# Designing a minibinder against a myxococcal CBS domain-containing protein

The target is a CBS domain-containing protein from Myxococcales, possibly shown here as a single domain of the full protein.

Target sequence: MDATRVATVMTPFPYHVDAREDLRTAHGMMEQHDIRHLPVMRDGELAGIVSQRELEVAMSLMGERDPELRLPVWAICRRDPRKVELDASIVEVAEMMANEHIGSVLVTRKGKLAGIITTVDICRAFAELLRGNSPPDVVA

Starting design, a 92-residue minibinder: MTRAEFKEWIEKVLPDPKLREQAIFALEQFFEALEEADDDEELEEDKELFLRSLSNRLKSSSGSGSSWRVWNDIKKVVDRFIDYVRWQRSQR

Co-folded model of the target and the binder:
Amino acid sequence: MDATRVATVMTPFPYHVDAREDLRTAHGMMEQHDIRHLPVMRDGELAGIVSQRELEVAMSLMGERDPELRLPVWAICRRDPRKVELDASIVEVAEMMANEHIGSVLVTRKGKLAGIITTVDICRAFAELLRGNSPPDVVA
Amino acid sequence: MTRAEFKEWIEKVLPDPKLREQAIFALEQFFEALEEADDDEELEEDKELFLRSLSNRLKSSSGSGSSWRVWNDIKKVVDRFIDYVRWQRSQR
């Protein structure tokens, strides 16, 4: 696997939610797994993406007026997520993130969700590149 | 080894119910990816993605020595499963 390809730095098989899932459940999943973006699936296919901030803003507004109000993720998610194929270059993704001011890009293989790349993943990959000669961390 | 046997084995070797659930999620995604694989290079990619997904999930469970022993067993079983998938494809 080429070290400059997105597959080497992405988070593979990311957690995701169904479009009909409740906002609070999706937010809880993000907190449980320490993630800030969730791919949104509709009928088993990738259909959108939602961020933790978007969920928190929406939930805050709902809680002020009607704490029992329940909305599906589909009501607030972005339905045109930025995507690249598994063989795309990290350079292309990094430039896309910088130019479009986005924090995550989804990775697909043959149209199916395979991974997600966040700015944290890019930063981690960059730090590893700069450390080039550093030994791996010792495991207990 | 069938997919069902592989799934049962993973469930037996993981002590924590949360880890089992997370592993089964990753395993189902792995099985779906294998259905889409066209050649041996794609099978190797699927294997590496699955192993990295499991490794990330196991790291969150603590640095216990038993987790690393299970990890080595998982890598061996995954290699054998991929070899079996390659063999099946060569019979087509």
């Amino acid at each position: 696997m080429d070290a400059t390809r997105v597959a080497t730095v992405m988070t593979p098989f990311p957690y995701h939610v169904d479009a009909r899932e409740d906002l609070r459940t999706a937010h809880g999943m993000m907190e449980q797994h320490d993630i800030r973006h969730l791919p949104v699936m509709r009928d088993g296919e990738l259909a959108g993406i939602v961020s933790q901030r978007e969920l928190e803003v929406a939930m805050s507004l709902m809680g002020e007026r009607d704490p029992e109000l329940r909305l599906p993720v589909w009501a607030i998610c972005r339905r045109d997520p930025r995507k690249v194929e598994l063989d795309a270059s990290i350079v292309e993704v990094a430039e896309m993130m910088a130019n479009e001011h986005i924090g995550s890009v989804l990775v697909t293989r043959k149209g199916k969700l395979a991974g997600i790349i966040t700015t944290v993943d890019i930063c981690r990959a960059f730090a590893e590149l700069l450390r080039g000669n550093s030994p791996p961390d010792v495991v207990a | 080894m069938t997919r069902a046997e592989f799934k049962e084995w993973i469930e037996k070797v993981l002590p924590d119910p949360k880890l089992r659930e997370q592993a089964i999620f990753a395993l189902e995604q792995f099985f779906e990816a294998l259905e889409e694989a066209d050649d041996d290079e794609e099978l190797e990619e699927d294997k590496e993605l699955f192993l990295r997904s499991l490794s990330n999930r196991l790291k969150s469970s603590s640095g216990s020595g038993s987790s690393w022993r299970v990890w080595n067993d998982i890598k061996k079983v995954v290699d054998r499963f991929i070899d079996y998938v390659r063999w099946q494809r060569s019979q087509r």

Every structure, contact and binding result described below was computed; none has been checked by a laboratory measurement.

## Helix 4, the middle of helix 3, and the loop between them

The starting design served as the first template. W68R changed a residue in the binder's helix 4, where W68 had no steady contact with the target. The change swapped a large aromatic side chain for a long, positively charged one. Predicted binding was essentially unchanged, and the template stayed as it was. R68 found no steady target contact either, which probably explains why so drastic a swap mattered so little.

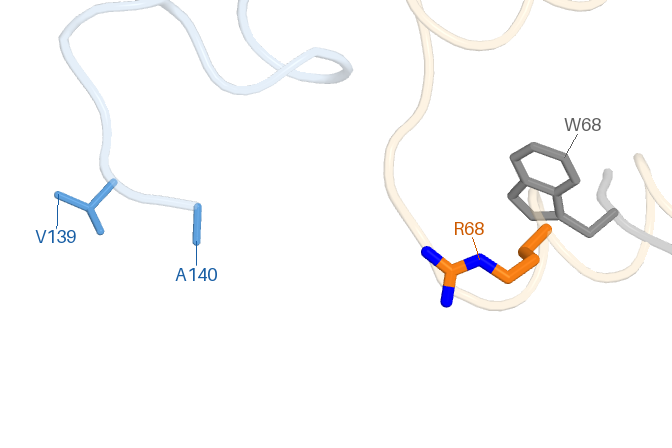
Close-up of W68R, with the old side chain in gray, the new one in orange and target residues V139 and A140 in blue. In every panel, a dashed line is a polar contact in that particular model; the text counts only contacts that most of the models share.

L49R moved to the middle of helix 3. In the template, L49 lay against M10, P12 and F13 of the target, a largely nonpolar patch. Predicted binding was reduced, so L49 was kept. R49 could not be placed reliably, and its new contacts are therefore unknown. A likely reason is that a charged side chain is a poor substitute for leucine among nonpolar neighbors.

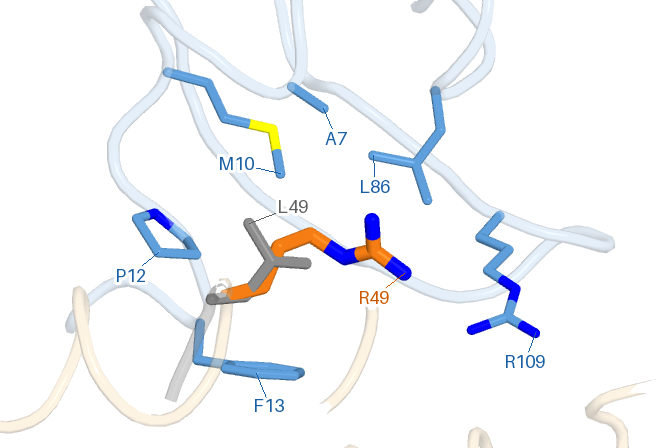
Close-up of L49R, with target residues A7, M10, P12, F13, L86 and R109 drawn.

L49A/W68M returned to both positions at once. L49 still covered M10, P12 and F13, while W68 still touched nothing steadily. Alanine keeps position 49 nonpolar but removes most of its bulk. This variant also had reduced predicted binding and was not carried forward. Neither new side chain was placed with confidence. Lost bulk at position 49 is the likelier cause, since W68 had no steady contact to lose, but the pair was never separated.

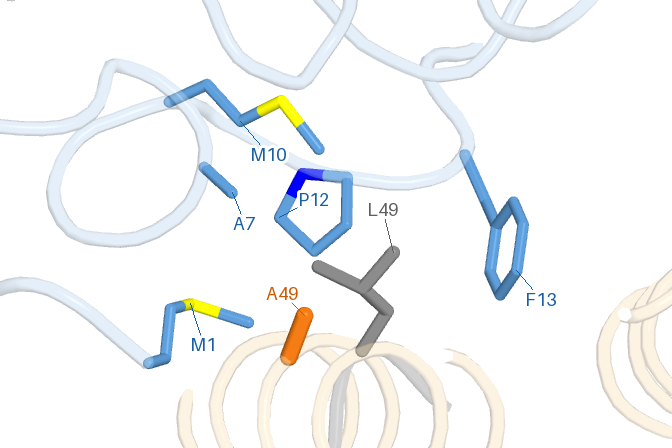
Close-up of L49A, laid over the template's predicted position, with target residues M1, A7, M10, P12 and F13 drawn.

G63L placed a bulky nonpolar side chain in the loop between helices 3 and 4. G63 had no steady contact with the target. Predicted binding came out about the same, and glycine remained in the template. L63 did not reach the target, although E45, far away in helix 3, now rested against the target's L86. With no direct contact before or after, the loop position itself appears to have little influence.

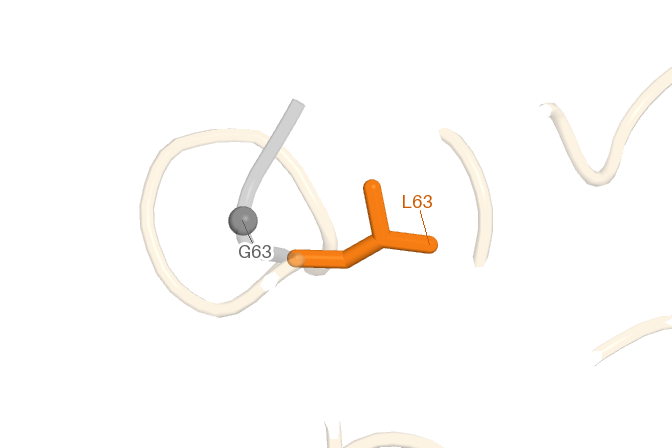
Close-up of G63L, where no target residue is close enough to be drawn.

## Helix 3 across P12 and R109

S53A removed a hydroxyl group from helix 3. S53 had been resting against P12 of the target. Predicted binding was improved, and A53 became part of the template. The new alanine touched both P12 and F13, while the salt bridge between the binder's E36 and the target's K112 disappeared. A small, nonpolar side chain probably suits this nonpolar surface better than a polar one.

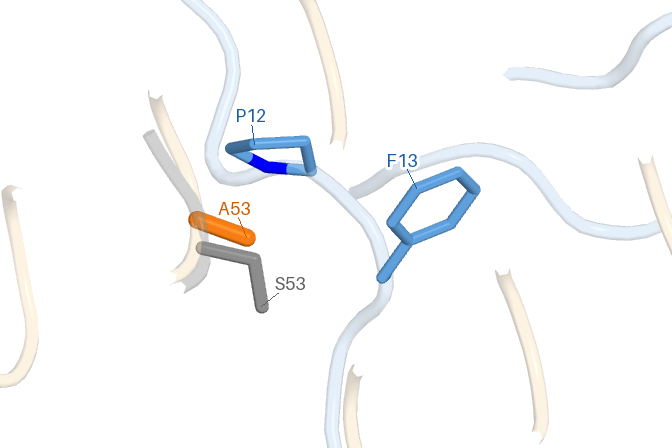
Close-up of S53A, with target residues P12 and F13 drawn.

E45Q took away a negative charge nearer the start of helix 3. In the current template, E45 formed salt bridges with the target's R5 and R109 and also lay against L86. Predicted binding was unchanged to within a small margin, so E45 stayed. Q45 kept the L86 contact but lost both salt bridges. The neighboring D46 also pairs with R109 in the starting design, which may have softened the loss.

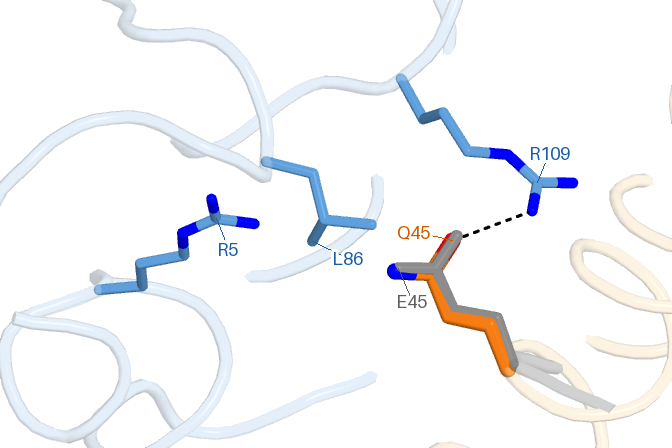
Close-up of E45Q, with target residues R5, L86 and R109 drawn.

E21Q/R52W combined a change near the start of helix 2 with one in helix 3. E21 made only slight contact with the target's Q32. R52 did much more: its side chain hydrogen-bonded to the backbone of A7 and T8 and lay along T8 and P12. Predicted binding was strongly reduced, and the template was retained. No dependable contacts were predicted for Q21 or W52. Tryptophan cannot replace arginine's charge or its several hydrogen bonds, which may have contributed, but the pair does not show which change was responsible.

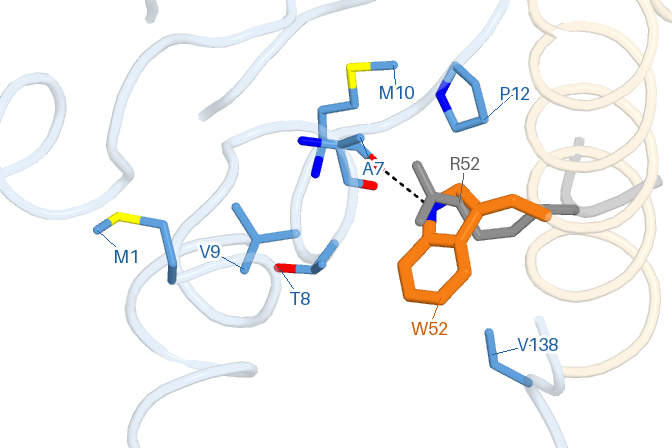
Close-up of R52W, with target residues M1, A7, T8, V9, M10, P12 and V138 drawn.

L49I/A53R altered two helix 3 residues facing the same part of the target. L49 covered M10, P12 and F13, and A53 touched P12 and F13. The first change kept a nonpolar side chain but altered its shape; the second put a long, charged one where alanine had been. Predicted binding fell sharply, and neither change was adopted. The new side chains had no reliable placement. Bulk and charge at position 53 may have disturbed the nonpolar contact, although a contribution from I49 cannot be excluded.

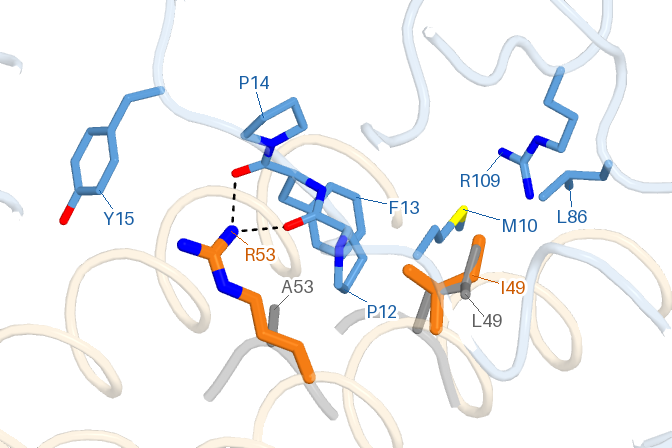
Close-up of L49I/A53R, with target residues M10, P12, F13, P14, Y15, L86 and R109 drawn.

## Helix 3 beside T8 and M10

R52I tested position 52 by itself. The template's R52 hydrogen-bonded to the backbone of A7 and T8 and rested against T8 and P12. Isoleucine is nonpolar and cannot form those side-chain hydrogen bonds. Even so, predicted binding was about the same, and R52 remained in the template. I52 still touched P12, and elsewhere the interface shifted: N56 gained a hydrogen bond to the backbone of M10, while L49 lost its contact with M10. Gains and losses of this kind may have roughly balanced.

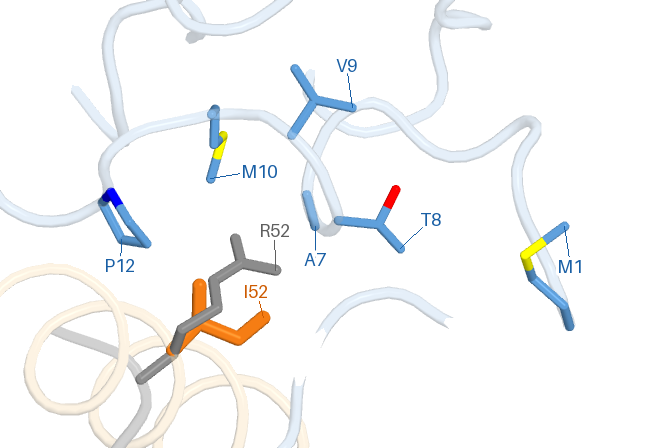
Close-up of R52I, with target residues M1, A7, T8, V9, M10 and P12 drawn.

E45Y/N56V changed helix 3 at two separated points. E45 paired with R5 and R109 and lay against L86, whereas N56 had only marginal contact with P12. Tyrosine replaced an acid with a bulky aromatic, and valine replaced a polar side chain with a nonpolar one. Predicted binding was reduced, leaving both original residues in place. Neither replacement was positioned confidently. Since E45Q alone had made little difference, lost charge at position 45 is not a sufficient explanation; tyrosine's size or the change at position 56 could be involved.

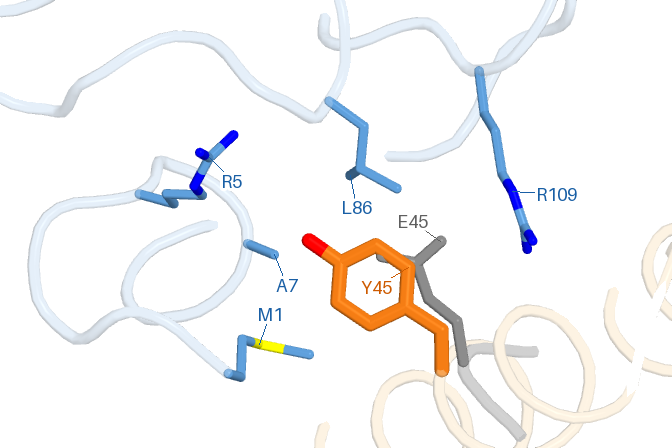
Close-up of E45Y, with target residues M1, R5, A7, L86 and R109 drawn.

E36Q/R52L paired a residue at the end of helix 2 with one in helix 3. E36 formed a hydrogen bond to K110 through its own backbone. R52 again reached the backbone of A7 and T8 and touched T8 and P12. The result was reduced predicted binding, and the template did not change. The placements of Q36 and L52 were too uncertain to read. R52I had been tolerated, so losing arginine does not by itself account for the drop. Removing the negative charge of E36 near K110 and K112 may have mattered, but the effect was not isolated.

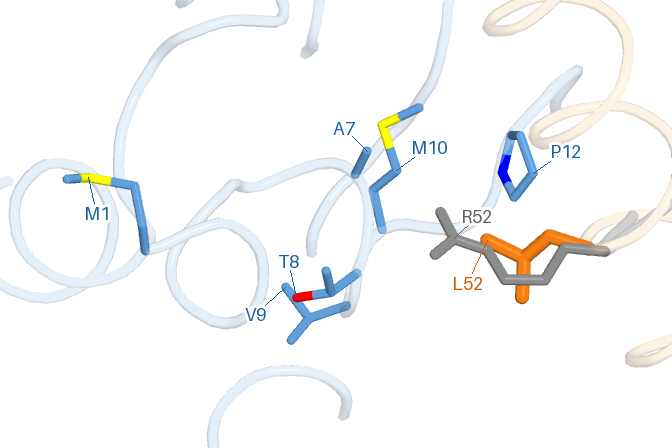
Close-up of R52L, with target residues M1, A7, T8, V9, M10 and P12 drawn.

## Helix 2 at P14 to H16, and the later part of helix 3

F25Y/N56K joined changes on two helices. In helix 2, F25 lay against P14, Y15 and H16 of the target; in helix 3, N56 made little more than passing contact with P12. Tyrosine adds a hydroxyl group to the aromatic ring, and lysine adds length and positive charge. Predicted binding was improved, and both changes entered the template. Y25 kept all three contacts and gained a hydrogen bond to the backbone of H16. K56 hydrogen-bonded to T11 and to the backbone of V9 and M10, touched M10 and T11, and formed a salt bridge with D121. The added polar and charged contacts plausibly helped, but the credit cannot be divided between the two changes.

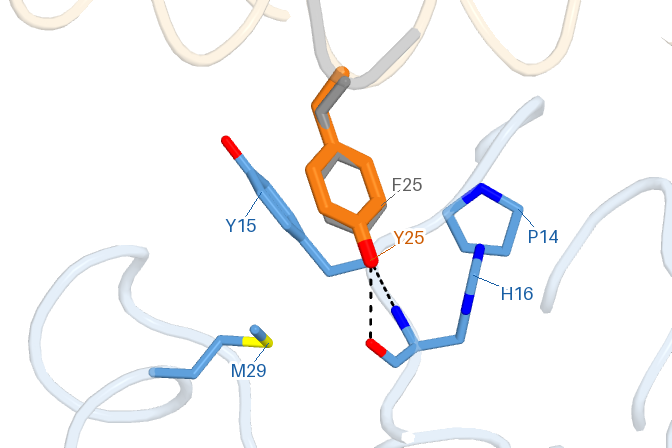
Close-up of F25Y, with target residues P14, Y15, H16 and M29 drawn.

Q29F stayed on helix 2. Q29 rested against F13, and its side chain hydrogen-bonded to the backbone of F13 and P14. Phenylalanine offers an aromatic surface but no hydrogen-bonding group. Predicted binding was strongly reduced, so glutamine was retained. F29 had no trustworthy placement. The likely cost was the loss of glutamine's hydrogen bonds to the target backbone.

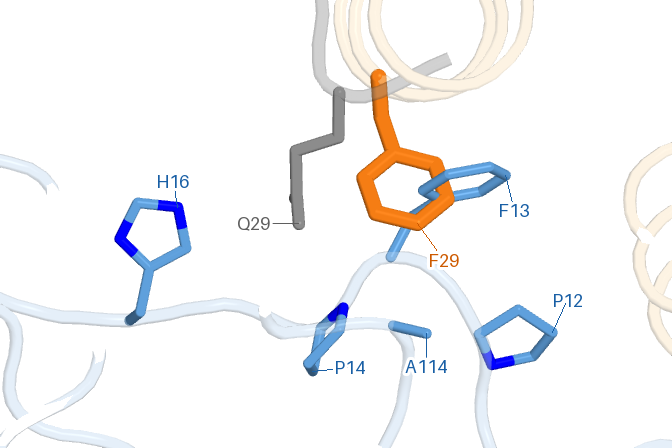
Close-up of Q29F, laid over the template's predicted position, with target residues P12, F13, P14, H16 and A114 drawn.

## The start of helix 3 at R109 and K110

E42D shortened an acidic side chain near the start of helix 3 without removing its charge. E42 formed a salt bridge with the target's K110. Predicted binding was improved, and D42 was carried forward. D42 kept the salt bridge with K110, added one with R109, and also hydrogen-bonded to R109 through its own backbone. The shorter acid seems better suited to serving both basic residues.

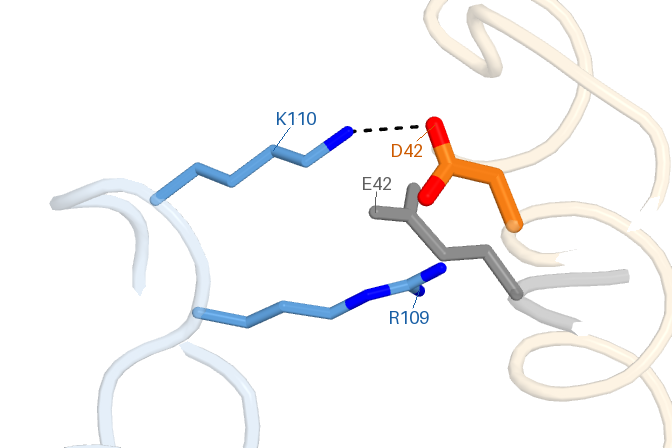
Close-up of E42D, with target residues R109 and K110 drawn.

E45Q was then tried again in this new setting. E45 now lay against L86 and R109 and kept its salt bridge with R109, while its earlier link to R5 was gone. Predicted binding again showed no clear change, and E45 stayed in the template. Q45 still touched L86 and formed a hydrogen bond to R109, though D42 lost its salt bridge with that arginine. Glutamine's ability to hydrogen-bond may partly compensate for the missing charge.

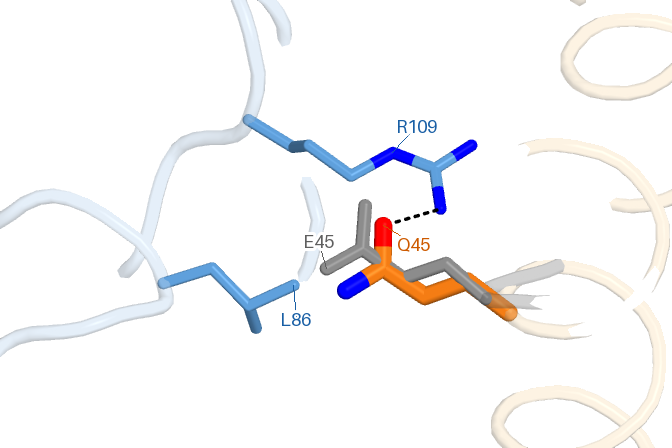
Close-up of E45Q in the later template, with target residues L86 and R109 drawn.

## Helix 2 facing F13, Y15 and H33

A26V enlarged a small nonpolar side chain in helix 2. A26 only grazed F13 of the target. Predicted binding was reduced, and alanine was kept. V26 did make fuller contact with F13, and the binder's R57 gained a hydrogen bond to the backbone of P12, but F50 lost its own contact with F13. The extra bulk may have displaced a useful neighbor, so the gain in local contact was no benefit overall.

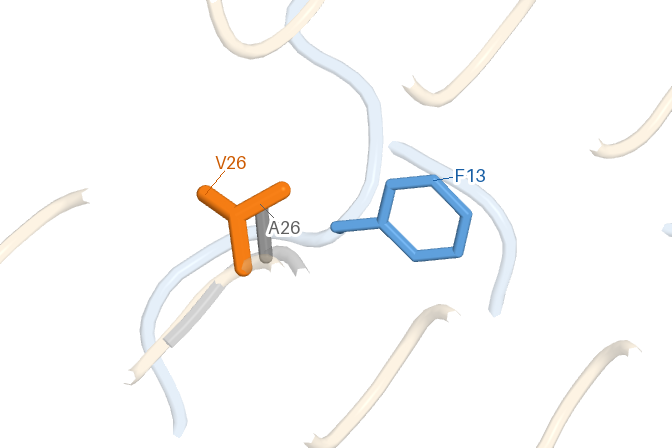
Close-up of A26V, with target residue F13 drawn.

Q29Y tested an aromatic side chain that can still hydrogen-bond. Q29 touched F13 and H16 and hydrogen-bonded to the backbone of F13 and P14. Predicted binding dropped steeply, and Q29 remained. Y29 touched F13, P14, H16 and L113 but kept only the hydrogen bond to the backbone of P14. F30 lost its contact with F13, and K56 lost contacts with M10 and T11. Tyrosine's larger ring probably disturbed the surrounding fit, despite its broader contact.

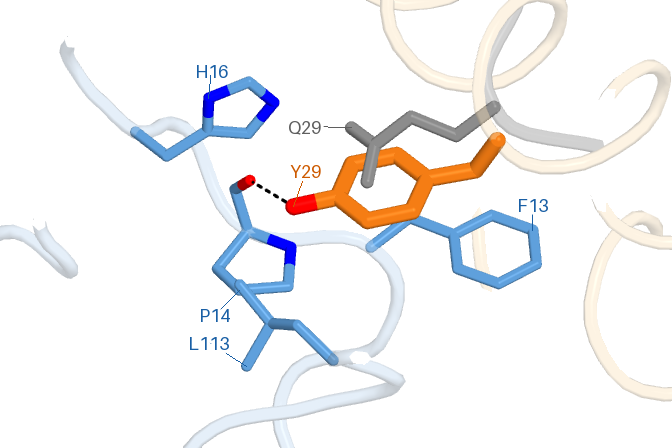
Close-up of Q29Y, with target residues F13, P14, H16 and L113 drawn.

Q22D replaced a neutral polar side chain in helix 2 with a shorter, negatively charged one. Q22 had been at the edge of contact with Y15. Predicted binding was improved, and the change was accepted. D22 formed hydrogen bonds to both Y15 and H33 of the target. An acidic group probably suits these two hydrogen-bonding side chains.

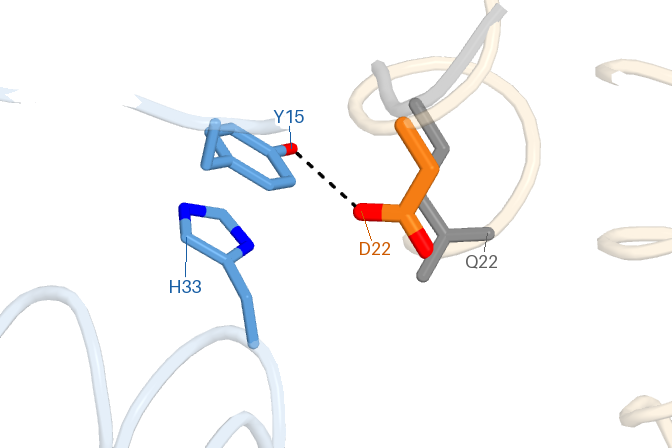
Close-up of Q22D, with target residues Y15 and H33 drawn.

## The assembled interface

The last template was the best design overall. It carried Q22D, F25Y, E42D, S53A and N56K, and its predicted binding was greatly improved over the starting design.

Final design: MTRAEFKEWIEKVLPDPKLREDAIYALEQFFEALEEADDDEDLEEDKELFLRALSKRLKSSSGSGSSWRVWNDIKKVVDRFIDYVRWQRSQR

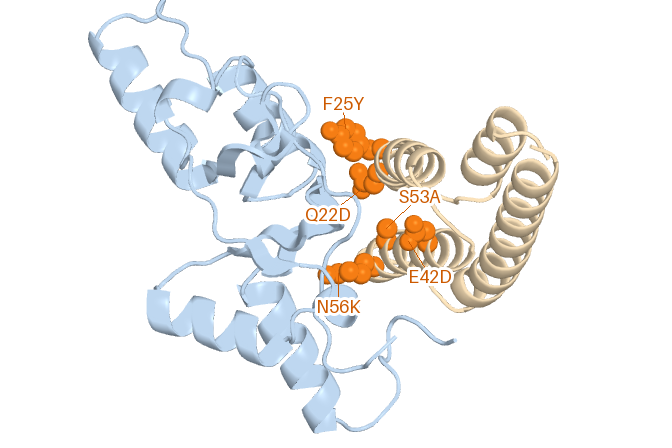
The whole final complex, with the target in pale blue, the binder in pale orange and the side chains that differ from the starting design as orange spheres.

## What this target wants from a binder

The predictions favor a binder that covers the target's M10 to H16 stretch with two helices while placing acids near its basic residues. In helix 3, position 49 favors leucine: arginine alone reduced predicted binding, while alanine and isoleucine were tried only alongside other changes. Position 53 favors small, nonpolar alanine over serine. Arginine there looks risky, though it was tested only together with L49I.

In helix 2, position 29 favors glutamine, which reaches the target backbone. Both aromatic replacements were strongly unfavorable, even when tyrosine gained contacts. Position 26 favors alanine over bulkier valine. Position 22 favors aspartate, facing Y15 and H33. Tyrosine at 25 and lysine at 56 are favored as a pair; their separate contributions remain unknown. K56 pairs with D121 but also sits near the positively charged R124, so extra positive charge there deserves caution.

Around R109 and K110, the predictions favor aspartate at position 42. Position 45 accepted either glutamate or glutamine, so its charge appears less critical; tyrosine there came with N56V and remains unresolved. An acid at position 36 can pair with K112, but its importance was not isolated. Position 52 tolerated isoleucine as well as arginine, while tryptophan and leucine appeared only in unfavorable pairs. Positions 63 and 68, away from steady contact, offered little leverage.

The broad lesson is to avoid adding bulk around F13 merely to gain contact, and to avoid placing charge where leucine covers the nonpolar patch. The predictions favor compact side chains there, glutamine's hydrogen bonds to the backbone, and acids matched to the target's basic residues.